Biochemist: The starting design is a 68-residue minibinder: MRATRAYLLFLETEKGRYRVFMVKFSDDDWSALIIDLDTGERVTEISPDIKEALKKDPIGREILKELQ

Its target is an SRPBCC domain-containing protein from an unclassified Flavobacterium: MITVQNTINASIDTVWDFWTLPEHIVNWNIPSPDWHNPYAENDLKVGGKFKYTMGTKDGSMGFDFEGTYTKVDHHALIAYKLLDNRTGIVRFETAGSTVKIAETFEPEKENSEALQEQFLKGVIANFKAYVESFNRNTQI

How does the binder sit?

Structural biologist: All structures and outcomes here are computed predictions, not measurements. The binder's first strand runs along the target, with Thr4, Ala6 and Leu8 making backbone hydrogen bonds to target Asn42, Ala40 and Pro38, respectively. Binder Ala6, Leu8, Phe21 and Val23 cover a helical patch formed by target Pro22, Glu23, Val26 and Asn27, while binder Arg5, Tyr7 and Ile59 gather around target Tyr39.

Biochemist: What does Ala3→Arg + Tyr7→Phe + Leu8→Tyr do to the binder?

Structural biologist: It ranks far lower, with no reliable placement on the target. Leu8 originally lies against target Val26 and Asn27, where an aromatic ring may be too bulky. The added charge at position 3 or the lost hydroxyl at 7 could also matter.

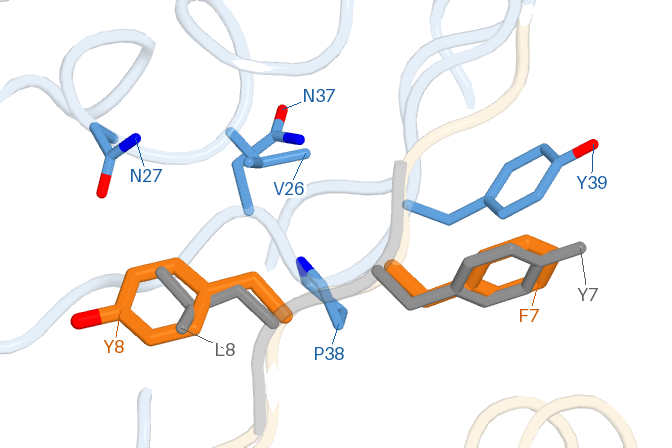
Leu8→Tyr and Tyr7→Phe near target Val26, Asn27 and Tyr39, with old side chains gray, new ones orange and target residues blue. In every panel, a dashed line is a polar contact in that particular model; the text counts only contacts that most of the models share.

Biochemist: And Val43→Leu + Glu45→Arg + Ile63→Leu?

Structural biologist: This ranks higher and becomes the working design. Positions 43 and 45 lie in a binder loop and 63 in its second helix. None touches the target steadily before or after, so contacts don't explain the gain.

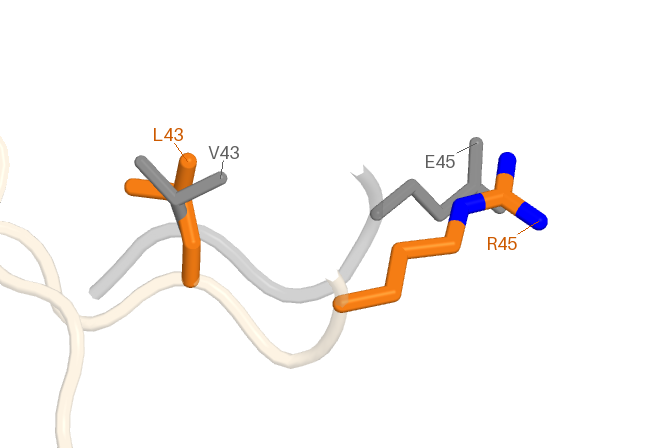
Val43→Leu and Glu45→Arg, with no target residue close enough to draw.

Biochemist: What about Ala6→Tyr + Tyr7→Val?

Structural biologist: The modelled interaction gets much weaker, and the binder's position becomes uncertain. Ala6 tucks its methyl against target Pro22 and Val26 while its backbone bonds to Ala40. Tyrosine plausibly forces that pairing apart, though valine also removes the ring that meets target Tyr39.

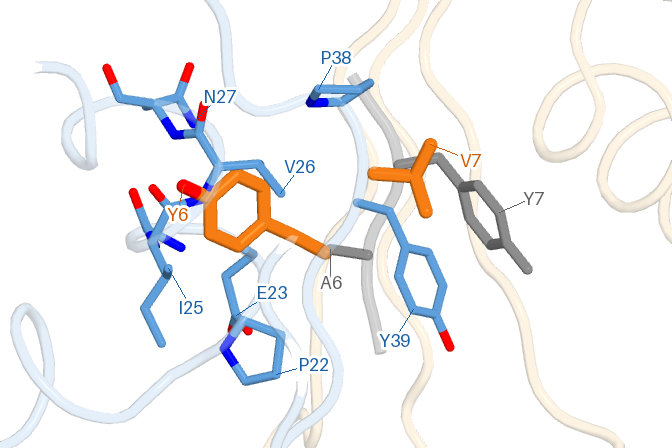
Ala6→Tyr + Tyr7→Val overlaid on the earlier pose, near target Pro22, Val26 and Tyr39.

Biochemist: How does Arg5→Met + Leu8→Ala fare?

Structural biologist: It ranks lower. Methionine keeps arginine's contacts with target Tyr39 and Glu41, although without the positive charge. Ala8 retains the backbone bond and touches target Val26 but no longer reaches Asn27. Either loss could contribute.

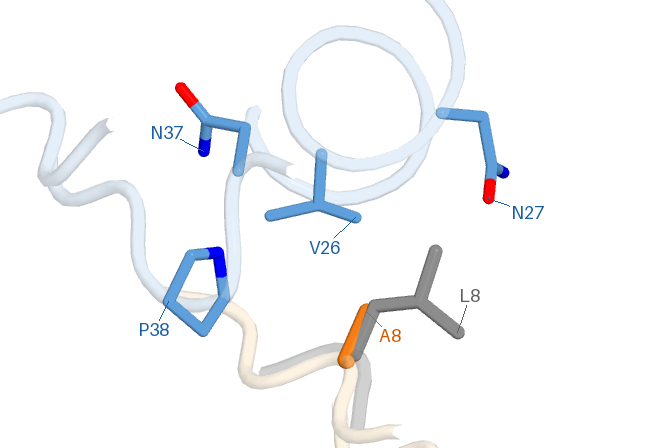
Leu8→Ala beside target Val26, Asn27 and Pro38.

Biochemist: And Leu8→Ala + Ile59→Val?

Structural biologist: That is predicted to diminish binding. Ala8 again falls short of target Asn27. Val59, in the second helix, keeps target Pro38 but loses Tyr39, and binder Leu9 loses the contact with Pro38 it has in the working design. The shared alanine is a suspect, but never appears alone.

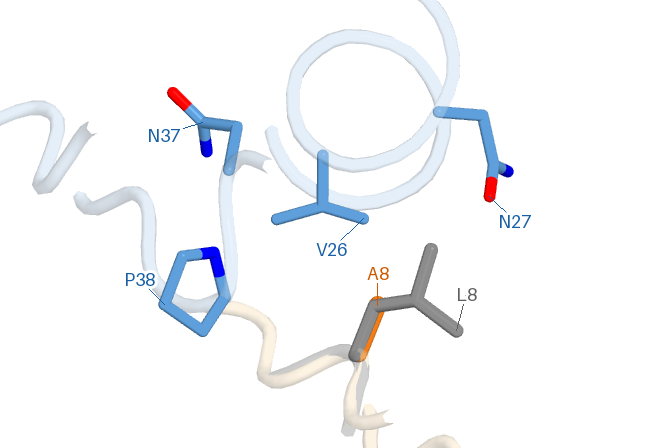
Leu8→Ala with target Val26, Asn27, Asn37 and Pro38.

Biochemist: What happens with Ala6→Trp + Leu9→Lys + Ile59→Leu?

Structural biologist: The design ranks far lower and has no dependable binding arrangement. Tryptophan probably overfills the space around Ala6. Leu9 and Ile59 both rest against target Pro38, so adding charge and shifting a branch there may also disturb a nonpolar fit.

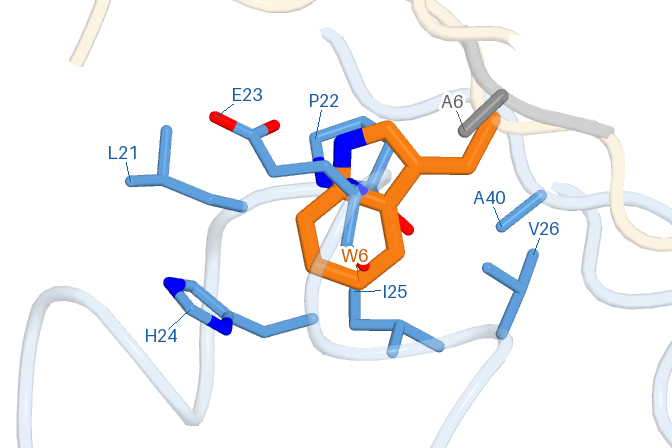
Ala6→Trp overlaid on the earlier pose, near target Pro22, Val26 and Ala40.

Biochemist: And with Ala6→Tyr + Tyr7→Ile + Leu9→Ile?

Structural biologist: Predicted binding diminishes sharply, leaving the new contacts uncertain. Positions 7 and 9, previously against target Tyr39 and Pro38, stay hydrophobic but change shape. A ring again replaces the methyl at position 6, which supports crowding as an explanation.

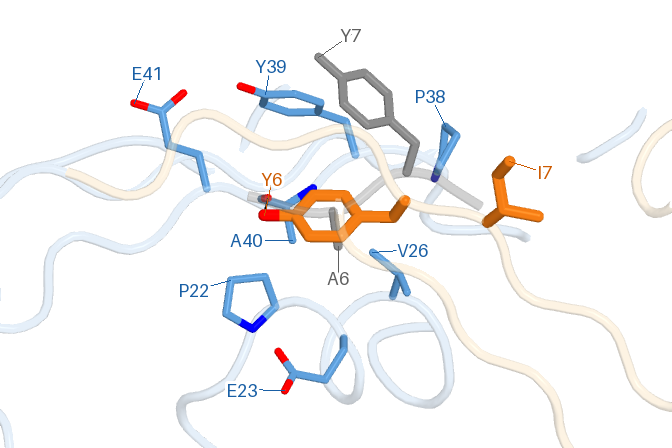
Ala6→Tyr and Tyr7→Ile near target Pro22, Val26 and Tyr39.

Biochemist: What about Arg5→Lys + Phe10→Asp + Glu62→Asn?

Structural biologist: The modelled interaction gets stronger, making this the working design. Lys5 stays against target Tyr39 but gives up Glu41, and binder Arg19 loses its hydrogen bond to target Asn27. Positions 10 and 62 have no stable target contact in either form, so the improvement has no evident source at the interface.

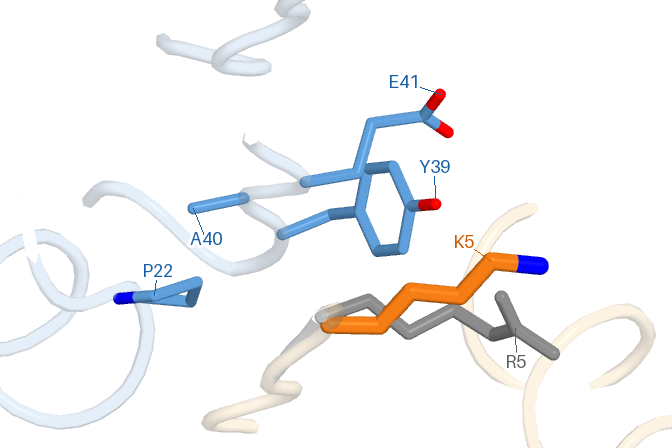
Arg5→Lys beside target Tyr39, Ala40 and Glu41.

Biochemist: How does Arg2→Leu + Ala3→Glu + Leu8→Trp compare?

Structural biologist: It ranks much lower, and the binder cannot be placed reliably. Leucine lacks the polar side chain of Arg2, a loop residue that hydrogen-bonds to target Thr20 and leans on Leu21. Glu3 puts an acid where alanine grazes target Glu23, possibly causing repulsion, and Trp8 may crowd target Val26.

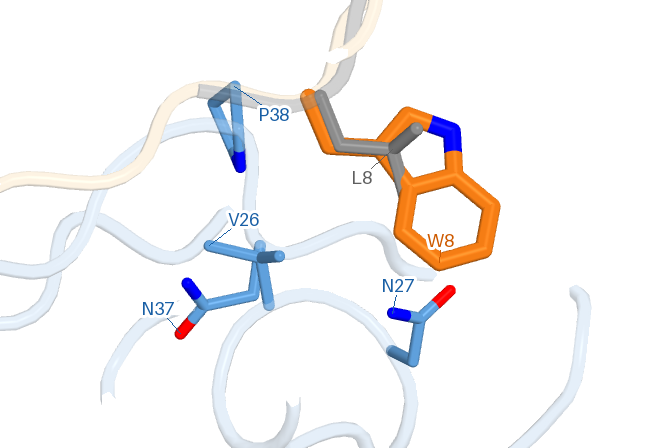
Leu8→Trp overlaid on the earlier pose, near target Val26, Asn27 and Pro38.

Biochemist: And Leu8→Lys + Val23→Thr?

Structural biologist: Predicted binding is about the same, so the working design stays. Lys8 keeps the backbone bond and the contact with target Val26, and now hydrogen-bonds to Asn27, as suits a long carbon chain with a polar tip. Thr23, like valine, meets target Glu23, which binder Ala6 now touches too.

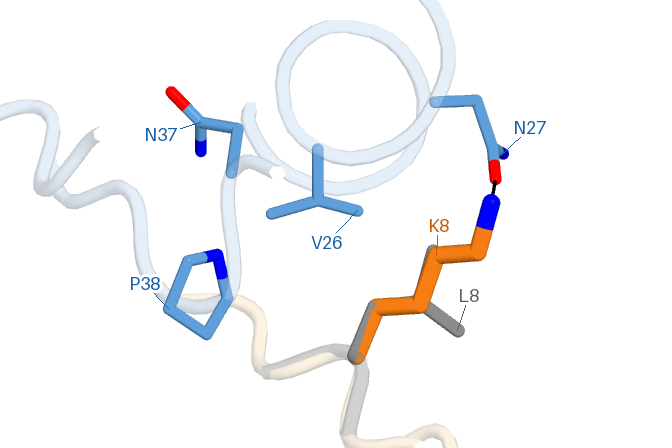
Leu8→Lys beside target Val26, Asn27 and Pro38.

Biochemist: What does Arg2→His + Lys5→Tyr + Val23→Ile do?

Structural biologist: It greatly weakens the modelled interaction, and no trustworthy arrangement emerges. Histidine may not reach target Thr20, tyrosine may fit against target Tyr39 less easily than flexible lysine, and isoleucine adds bulk beside target Glu23. Their effects can't be separated.

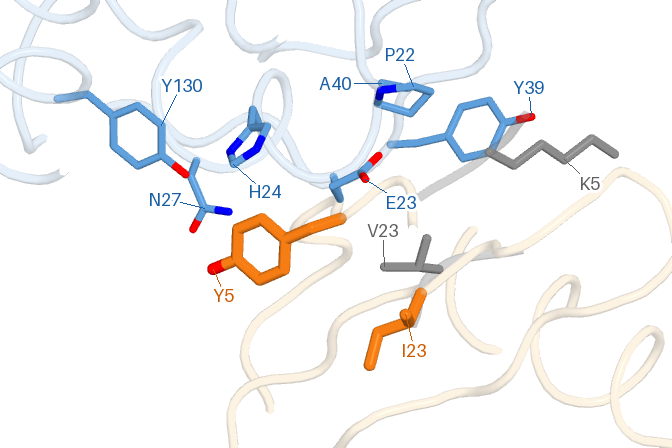
Lys5→Tyr and Val23→Ile overlaid on the earlier pose, near target Glu23 and Tyr39.

Biochemist: What about Ala6→Val + Val23→His + Ile59→Phe?

Structural biologist: This ranks far lower, although the binder still docks. Val6 keeps alanine's contacts and adds target Glu23, which position 23 still touches as histidine. Phe59 holds target Pro38 but trades Tyr39 for Thr53, and binder Leu8 loses target Asn27. The larger side chains together may nudge the binder out of its close fit.

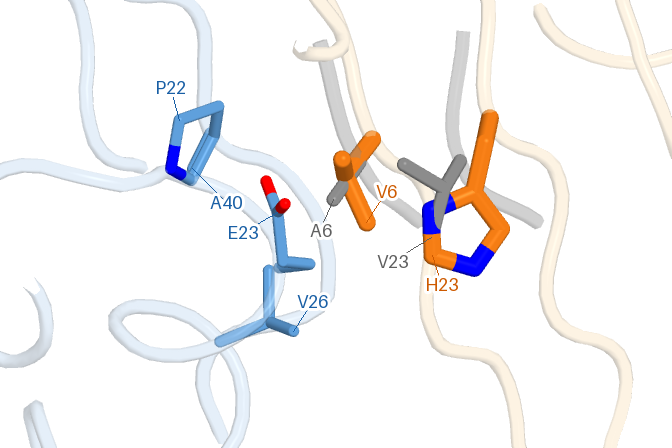
Ala6→Val and Val23→His near target Pro22, Glu23, Val26 and Ala40.

Biochemist: And Lys5→Phe + Phe21→Tyr?

Structural biologist: The pair is predicted to diminish binding greatly, with no settled placement. As with Tyr5, a ring replaces the flexible chain against target Tyr39, which may be the problem. However, Phe21 on the second strand lies against target Glu23 and Val26, where an added hydroxyl might also fit poorly.

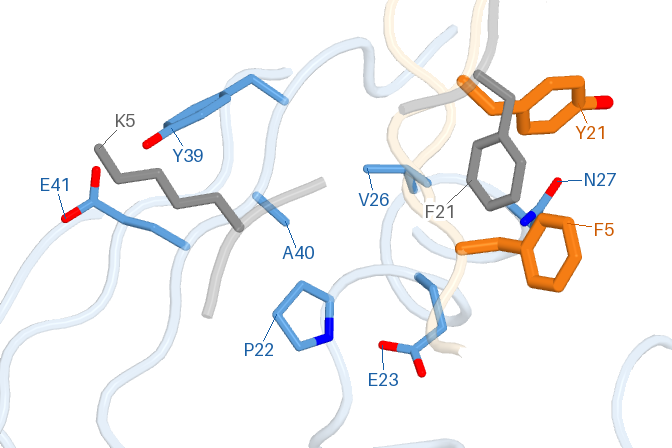
Lys5→Phe + Phe21→Tyr overlaid on the earlier pose, near target Glu23, Val26 and Tyr39.

Biochemist: How does Thr4→Tyr + Ala6→His fare?

Structural biologist: It ranks far lower, and its docking is unresolved. Both original residues pair with the target's backbone, at Asn42 and Ala40. Histidine fits the pattern of crowding at position 6, though replacing strand-favoring threonine may contribute.

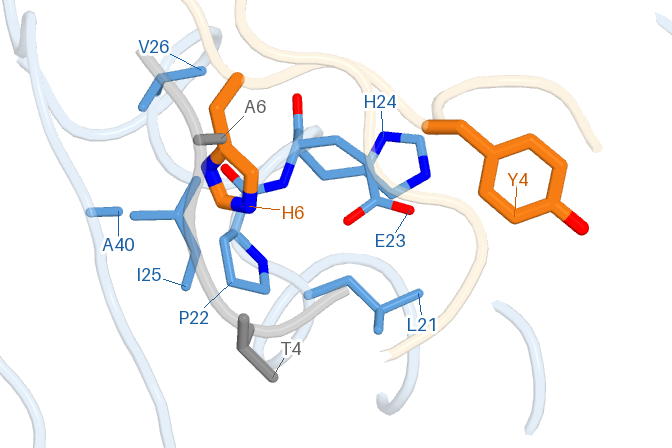
Thr4→Tyr + Ala6→His overlaid on the earlier pose, near target Leu21, Pro22, Val26 and Ala40.

Biochemist: What happens with Leu8→Lys + Ala32→Leu?

Structural biologist: This is predicted to boost binding and becomes the working design. Lys8 again keeps target Val26 and Pro38 while hydrogen-bonding to Asn27, and binder Ala6 gains target Glu23. Position 32, in the third strand, makes no lasting target contact either way. Since Lys8 with Thr23 is neutral, Leu32 may help through the binder's fold, or Thr23 may mask a benefit of lysine.

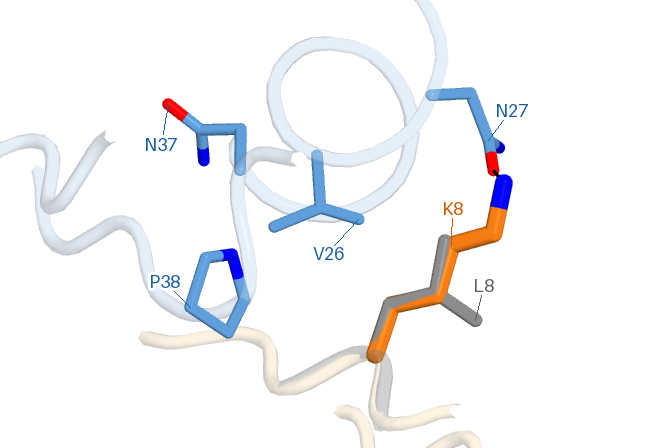
Leu8→Lys with target Val26, Asn27, Asn37 and Pro38.

Biochemist: And Phe21→Asn + Thr44→Pro + Lys65→Arg?

Structural biologist: It ranks about level and isn't carried forward. Asn21 loses phenylalanine's contacts with target Glu23 and Val26, while loop position 44 and helix position 65 have no steady ones before or after. The ring may be dispensable, unless the other mutations compensate.

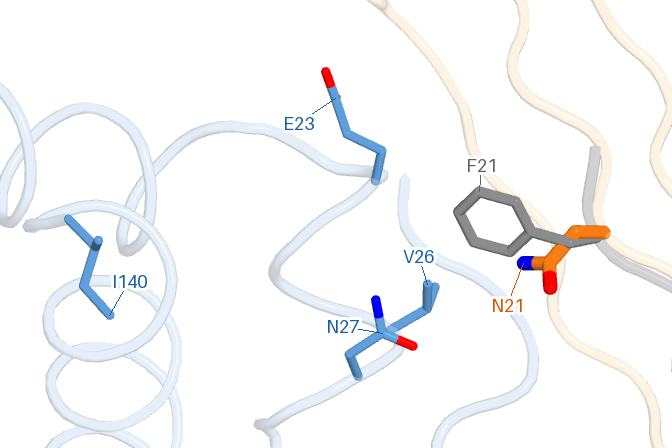
Phe21→Asn near target Glu23, Val26 and Asn27.

Biochemist: Which design is best overall?

Structural biologist: The one carrying Arg5→Lys + Leu8→Lys + Phe10→Asp + Ala32→Leu + Val43→Leu + Glu45→Arg + Glu62→Asn + Ile63→Leu. It ranks far higher than the start, with a confidently predicted interface.

Its sequence is: MRATKAYKLDLETEKGRYRVFMVKFSDDDWSLLIIDLDTGERLTRISPDIKEALKKDPIGRNLLKELQ

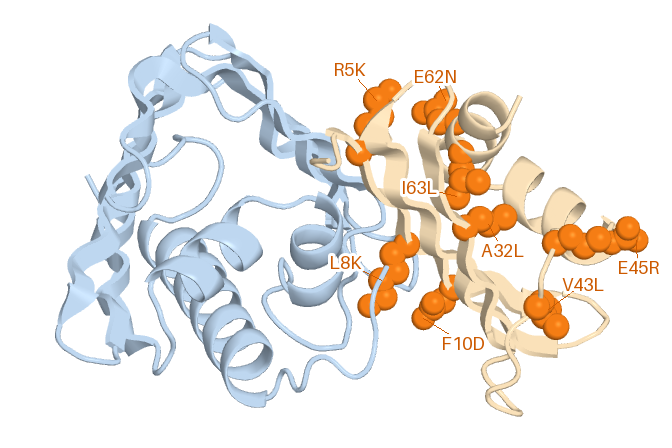
The final complex, with the target pale blue, the binder pale orange and side chains that differ from the start as orange spheres.

Biochemist: So what does this target want from a binder?

Structural biologist: The predictions favor a strand whose positions 4, 6 and 8 pair with the backbone of target Asn42, Ala40 and Pro38. Binder position 6 appears to need a small side chain, since every design enlarging the alanine ranks far lower. Position 8 suits leucine or lysine, long enough to span target Val26 and Asn27 without a bulky ring.

The favored designs also keep binder Arg2 by target Thr20, and binder Val23 by target Glu23. They surround target Pro38 and Tyr39 with lysine or arginine at position 5, aromatic Tyr7, and aliphatic Leu9 and Ile59. Binder Phe21 seems less essential.

Aromatic residues at binder positions 5, 6 and 8 look best avoided, though each comes with other mutations. Every predicted gain also includes mutations without steady target contacts, so the rest of the binder deserves attention too.